Client: My target is a DUF2787 domain-containing protein from Moritella, possibly just one domain of it: MKLNFDSDSLLVPVTQDLMNLLAKVAQEQEIPTGTNTIVFNFRDSTYSNKKGGYHPVEISITCNGGLWQFDYITSFSYQGYPYPELAKEIDFDMSNGTGLVYPLPMRALHEVMDFYPTWEMNFIDYQDSGAFDEVKLSTF

The starting binder is a nanobody: EVQLVESGGGLVQAGGSLRLFCAASGFTVSSYGMAWLRQAPGKRREWVALINRRGALFYADSVKDRFTISRDNAKNTVSLQMNSLKPEDTAIYFCARFGQLSFDLWGQGTQVTVSS

Predicted structure:
């Protein structure tokens, strides 16, 4: 499946490398005709609160007028005591205009968007090195 | 073993300058993103400056053009040059490592107090 992204609507500086990564993943999986939203979930199957590992990543894109736009880019970690649960640790939420970079409080996206290039570089390197051994897509 | 230690904090008059240092041990600073954050009394911790592993620099709007983050790979340190200091810059300043996809290592912090 070919993903044509709307580069003019980007609220964070998403690179062509990330767009190509997502397109390759979507091509490797069969996406139903008529799909308007794709949620990519990247996981290290060995990640646990006890052993650590690579933190899961979720990326949502939505098609508008034949062009794909980013809804959010999020990573998670186990948080809380005594019963840790996965919670957002990094969140660039373009749909709501908010951002989270733990331990900073949630704030307007523009206040934290400068972390995005560093986050993206690390994510792409980890995916390319095989750190995420499970990649699942949810389609709507 | 893996740690960050900040130094260089102190009392300075408004309009003055101060340079903070962050010494890393147990890892190489150039292999990670490194950042300065601060927390003023009664306020939430806020971001100040970031240098990523490719050397790109980023600054919060409140410190842009006044603060400079730099990295010394030979000494394995990160520093923050703070110029034109204001009373609003009074805070505990923390050095942090941006590891995999998040901040995963913190120093204990160094106090900066800017008197008016």
């Amino acid at each position: 499946m070919k993903l044509n992204f709307d580069s003019d609507s980007l609220l964070v500086p998403v690179t062509q490398d990330l767009m190509n990564l997502l397109a390759k993943v979507a091509q490797e999986q069969e996406i139903p005709t008529g799909t308007n939203t794709i949620v990519f979930n990247f996981r290290d199957s060995t990640y646990s609160n006890k052993k650590g590992g690579y933190h899961p990543v979720e990326i949502s894109i939505t098609c508008n007028g034949g062009l794909w736009q980013f809804d959010y880019i999020t990573s998670f970690s186990y948080q809380g005591y005594p019963y840790p649960e996965l919670a957002k640790e990094i969140d660039f939420d373009m749909s709501n205009g908010t951002g989270l970079v733990y331990p900073l409080p949630m704030r307007a996206l523009h206040e934290v968007m400068d972390f995005y290039p560093t986050w993206e570089m690390n994510f792409i390197d980890y995916q390319d090195s095989g750190a995420f051994d499970e990649v699942k897509l949810s389609t709507f | 073993e893996v740690q960050l230690v900040e130094s260089g904090g102190g009392l300075v008059q408004a309009g003055g300058s101060l340079r903070l240092f962050c010494a890393a041990s147990g890892f190489t600073v150039s292999s990670y993103g490194m950042a300065w954050l601060r927390q003023a009394p009664g306020k939430r911790r806020e971001w100040v400056a970031l240098i990523n592993r490719r050397g790109a620099l980023f600054y919060a709007d409140s410190v842009k053009d006044r603060f400079t983050i730099s990295r010394d790979n030979a000494k394995n340190t990160v520093s923050l040059q703070m110029n034109s200091l204001k009373p609003e810059d009074t805070a505990i300043y923390f050095c942090a490592r941006f590891g995999q996809l998040s901040f995963d290592l913190w120093g204990q912090g160094t106090q900066v107090t800017v008197s008016s």

Where does it sit?

Consultant: Its CDR2 loop lies along a helical stretch of the target running from Asp114 to Tyr126. CDR3 meets the same stretch and reaches target strand residues Glu89, Ile90 and Val101, while the framework covers the target loop at Pro103, Leu104 and Pro105. Numbering is sequential along each chain and follows no antibody scheme. Every structure and outcome here is computed, and none is measured.

Client: What does F98Y do in CDR3?

Consultant: It is expected to hurt badly. Binder Phe98 rests against target Ile90 and Thr118, and the mutant cannot be placed reliably. Tyrosine adds only a hydroxyl, so this spot probably lacks the room or a partner for it.

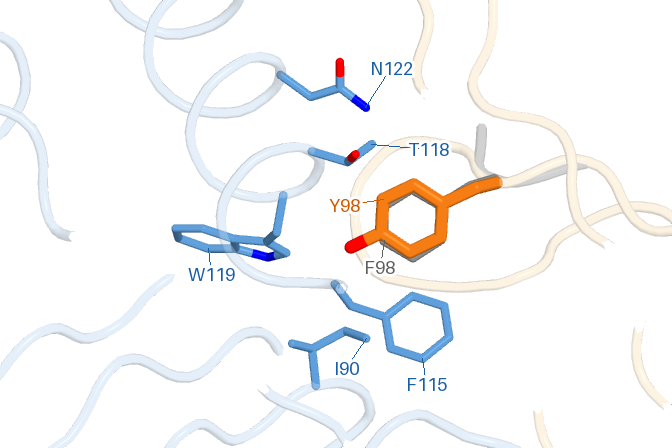
F98Y laid onto the parent's pose, with the old side chain gray, the new one orange and target residues, including Ile90 and Thr118, blue. In every panel, a dashed line is a polar contact in that particular model; the description keeps to bonds found in a majority of the models.

Client: And the same substitution further along CDR3, F103Y?

Consultant: This too should hurt severely. Binder Phe103 touches target Val101 and Phe115, whereas tyrosine leaves no trustworthy pose. A hydroxyl may be costly to bury against that hydrophobic pair.

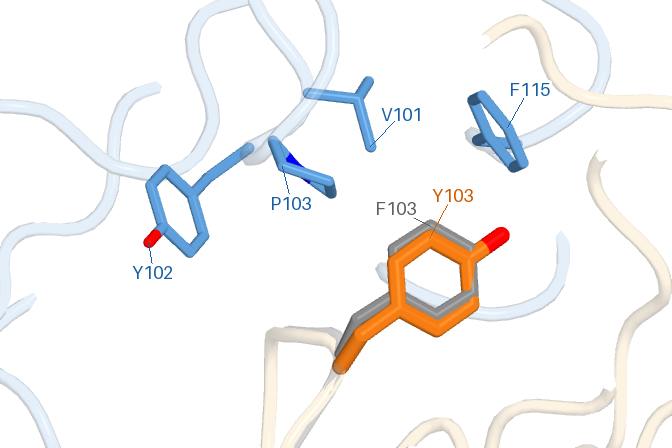
F103Y beside target Val101, Pro103 and Phe115.

Client: What about L101E, also in CDR3?

Consultant: Expect it to hurt a great deal. Binder Leu101 lies among target Trp119, Asn122, Phe123 and Tyr126, and with glutamate the binding mode becomes uncertain. These largely aromatic surroundings probably compensate poorly for taking a charge out of water.

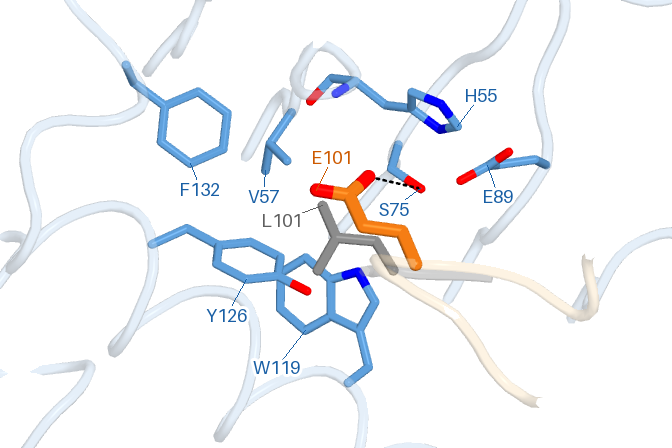
L101E with target His55, Glu89, Trp119 and Tyr126.

Client: In CDR2, how does N52L fare?

Consultant: It is predicted to hurt sharply. Binder Asn52 hydrogen-bonds to target Thr118 and touches Met121. Leucine is similar in size but nonpolar and differently shaped, which may explain why the mutant finds no convincing fit.

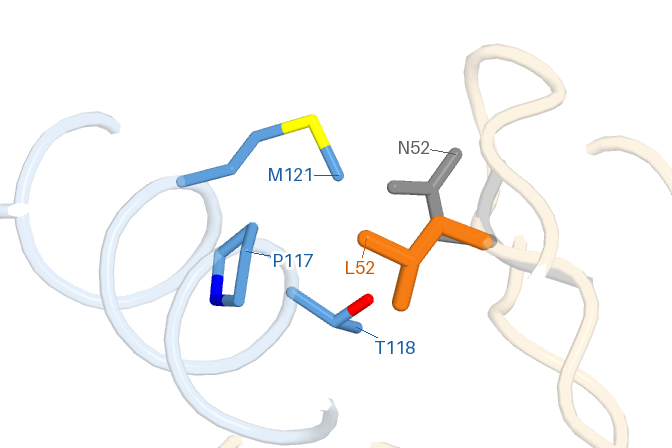
N52L laid onto the parent's pose near target Pro117, Thr118 and Met121.

Client: What happens with L101Q?

Consultant: That is expected to help, and the mutant becomes the parent sequence. Binder Gln101 keeps leucine's contact with target Tyr126 but trades Trp119, Asn122 and Phe123 for Tyr54 and His55, hydrogen-bonding to the His55 backbone. Its neutral amide can donate a hydrogen bond, which charged glutamate cannot, and that may separate the two.

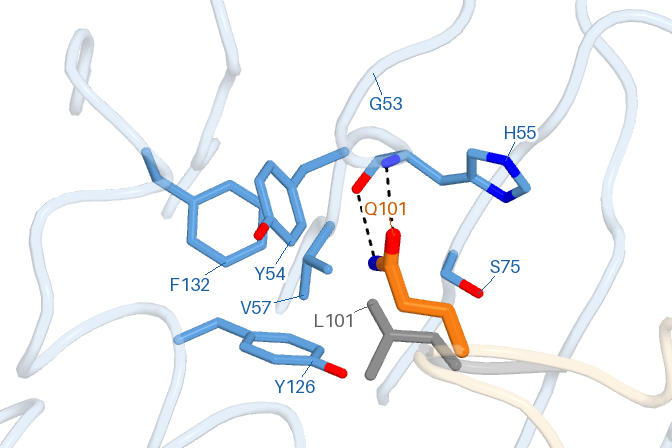
L101Q with target Tyr54, His55 and Tyr126.

Client: How about F58L in CDR2?

Consultant: It should hurt considerably. Binder Phe58 lies against target Asp114 and Pro117, and the leucine mutant has no dependable placement. Aromatic faces stack well on proline, so the flat ring probably matters.

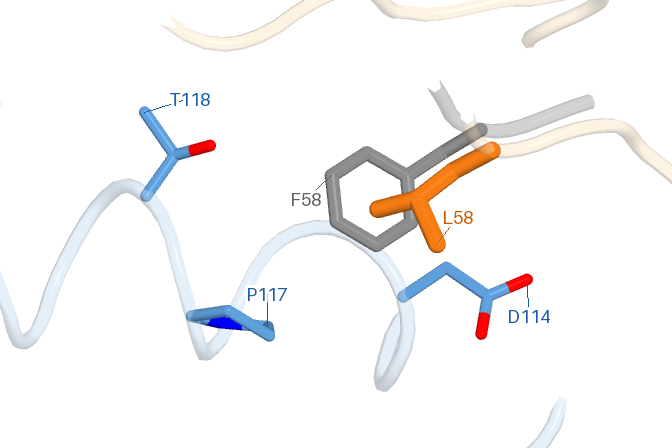
F58L near target Asp114, Pro117 and Thr118.

Client: And R54H in the same loop?

Consultant: The prediction is that it hurts. In the parent sequence, binder Arg54 touches target Met121 and forms a salt bridge with Asp125. Histidine, shorter and mostly neutral, keeps only the Met121 contact, so either charge or shape could be responsible.

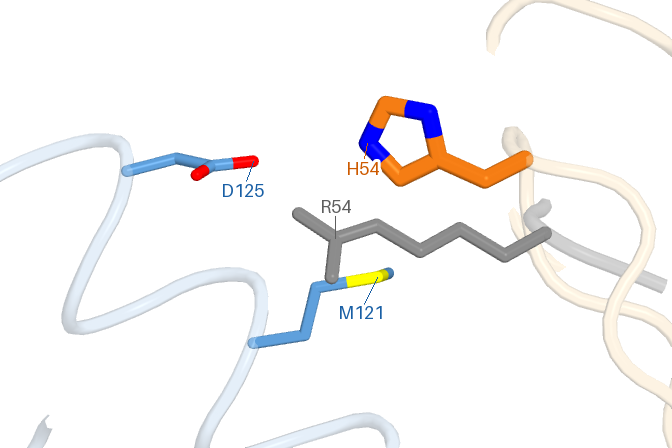
R54H beside target Met121 and Asp125.

Client: What does Q100N do in CDR3?

Consultant: It is expected to hurt. Binder Gln100 touches target Tyr54 and Tyr126 and makes a backbone hydrogen bond with Asn122. Asparagine retains the latter two partners and even adds a hydrogen bond to Tyr126, but loses Tyr54. Reach seems to be worth more than the added bond.

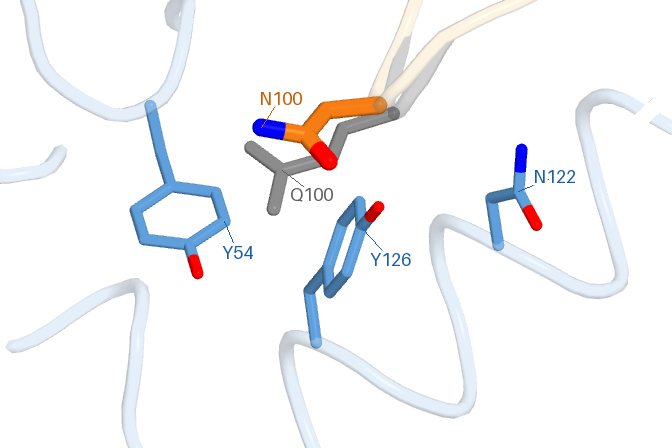
Q100N with target Tyr54, Asn122 and Tyr126.

Client: What about N52F?

Consultant: That substitution should hurt greatly. Binder Asn52 now sits against target Thr118 and Met121 without its earlier hydrogen bond, and phenylalanine gives no credible complex. The ring may be too bulky this close to the helix.

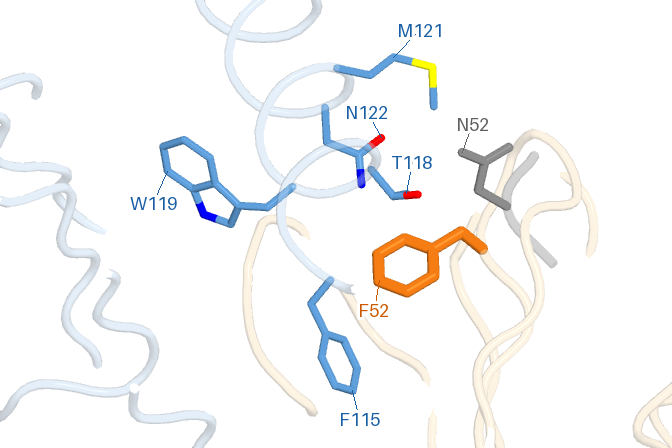
N52F with target Thr118, Trp119 and Met121.

Client: And F103L?

Consultant: This one is expected to help, so it joins L101Q in the parent sequence. Binder Leu103 keeps phenylalanine's contacts with target Val101 and Phe115 and adds Pro103. Nearby, binder Phe98 gains target Phe115, and binder Ser102 gains target Ile90. A smaller hydrophobic side chain may let CDR3 settle closer, consistent with the poor result for the larger, more polar tyrosine.

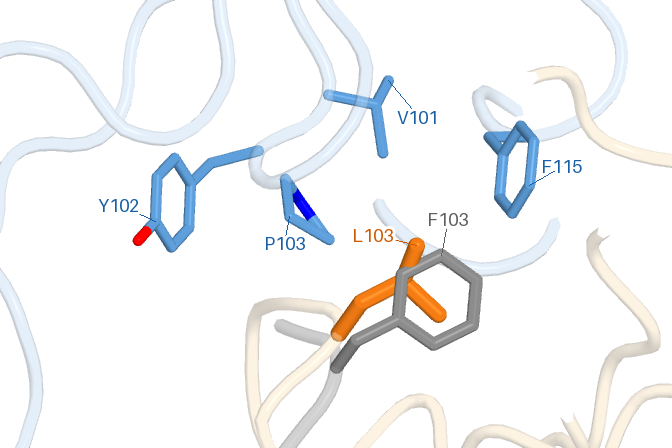
F103L with target Val101, Pro103 and Phe115.

Client: How does G99S in CDR3 come out?

Consultant: It is predicted to hurt badly. Binder Gly99 hydrogen-bonds through its backbone to target Asn122, and with serine the pose is unresolved. The loop may need glycine's small size or unusual backbone angles.

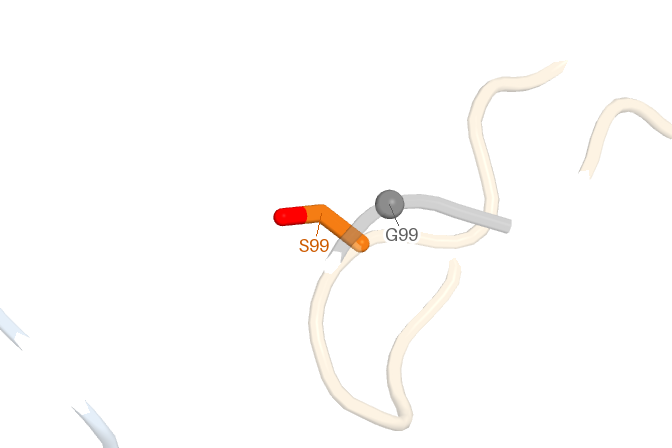
G99S, with no target residue close enough to be drawn.

Client: What about R53W in CDR2?

Consultant: Expect that to hurt heavily. Binder Arg53 touches target Met121, hydrogen-bonds to Asn122 and forms a salt bridge with Asp125. Tryptophan retains only Met121, suggesting that bulk cannot replace those polar links. Binder Trp47 and Ser102 also lose their contacts with target Leu104 and Ile90, respectively.

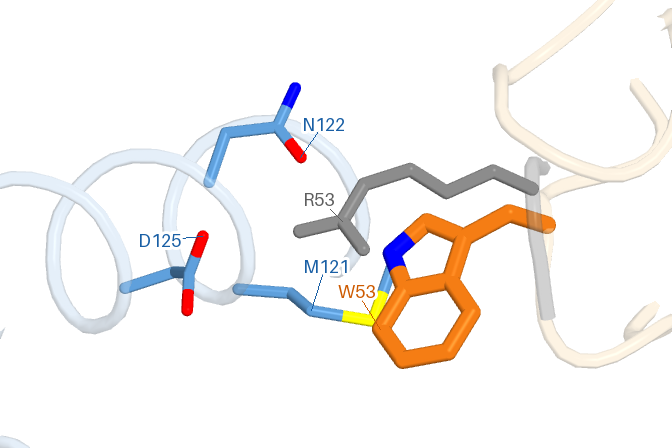
R53W beside target Met121, Asn122 and Asp125.

Client: And G99A?

Consultant: It should hurt severely. The parent's backbone bond from binder Gly99 to target Asn122 gives way to an uncertain arrangement. Since even a methyl group is costly, serine's problem is probably having a side chain at all.

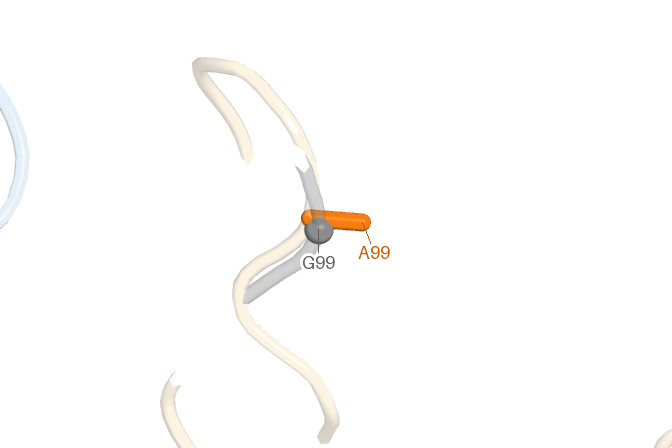
G99A, with no target residue near enough to show.

Client: What does R54M do?

Consultant: It is expected to make little difference, and the parent sequence keeps Arg54. Methionine preserves the contact with target Met121 and loses the Asp125 salt bridge, while binder Gln100 gains a backbone hydrogen bond to target Tyr126. The charge therefore looks dispensable, and histidine's drawback may be its short, rigid shape.

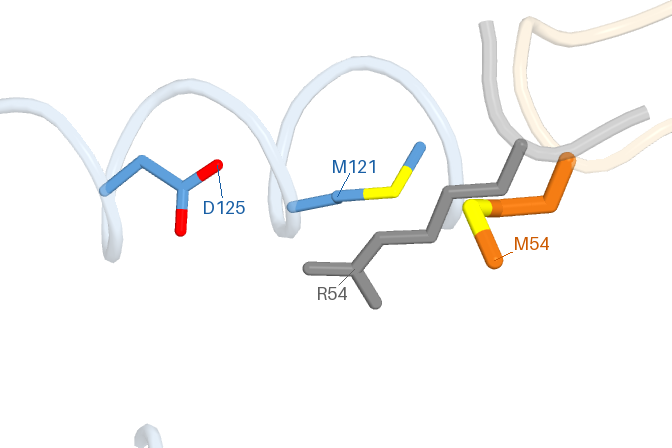
R54M beside target Met121 and Asp125.

Client: How about N52H?

Consultant: That is predicted to hurt a lot. Like asparagine, binder His52 touches target Thr118 and Met121, so the local contacts do not explain it. Binder Trp47 loses target Leu104 and binder Ser102 loses target Ile90, hinting that the ring shifts the nanobody.

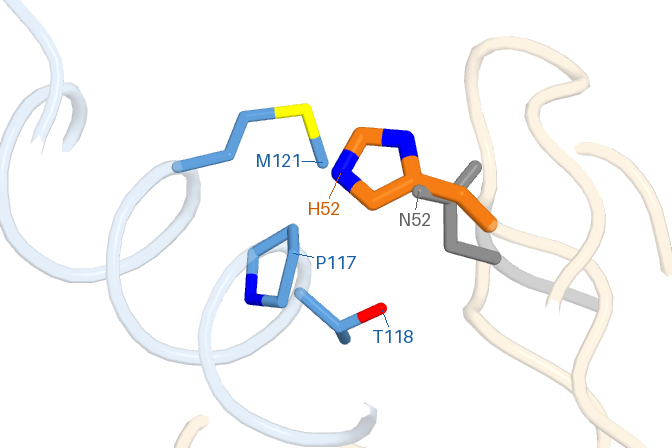
N52H with target Pro117, Thr118 and Met121.

Client: And N52Y?

Consultant: It is expected to hurt greatly. Where binder Asn52 fits against target Thr118 and Met121, tyrosine yields no reliable pose. Together with leucine, phenylalanine and histidine, it suggests a position suited to something both small and polar.

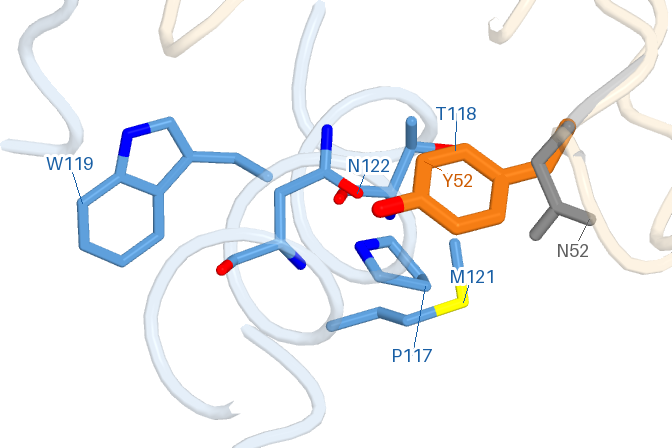
N52Y laid onto the parent's pose near target Thr118, Trp119 and Met121.

Client: Which design comes out best overall?

Consultant: The one carrying L101Q and F103L, predicted to be far better than the start and to have a confidently modelled interface: EVQLVESGGGLVQAGGSLRLFCAASGFTVSSYGMAWLRQAPGKRREWVALINRRGALFYADSVKDRFTISRDNAKNTVSLQMNSLKPEDTAIYFCARFGQQSLDLWGQGTQVTVSS

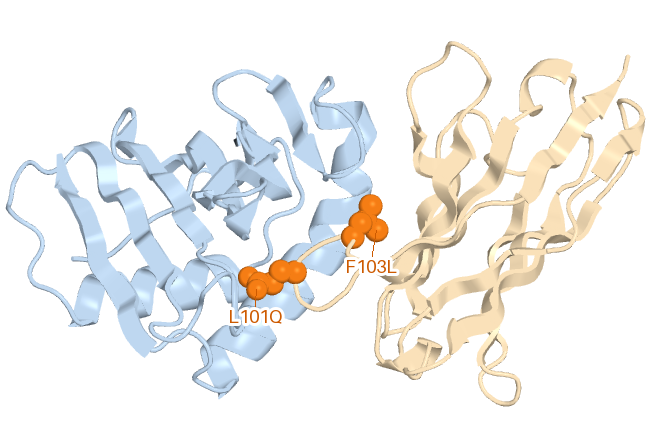
The whole final complex, with the target pale blue, the binder pale orange and the L101Q and F103L side chains as orange spheres.

Client: So what does this target want from a binder?

Consultant: The predictions favor well-fitted hydrophobic side chains: binder Phe98 against target Ile90, Phe115 and Trp119, binder Leu103 against target Val101, Pro103 and Phe115, and binder Phe58 against target Pro117. Framework contacts around target Leu104 persist, though no substitution tests them.

Among polar contacts, they favor binder Arg53 pairing with target Asn122 and Asp125, and glutamines at binder positions 100 and 101 reaching target Tyr54 and Tyr126, with the second bonding to the His55 backbone. Binder position 52 does best as a compact asparagine, 99 as glycine, and 54 as a long, flexible arginine or methionine beside target Met121.

On the binder, the predictions argue against adding a hydroxyl to the ring at 98 or 103, a negative charge at 101, a shorter amide at 100, a side chain at 99, losing the ring at 58, leucine at 52, and rings at 52, 53 or 54.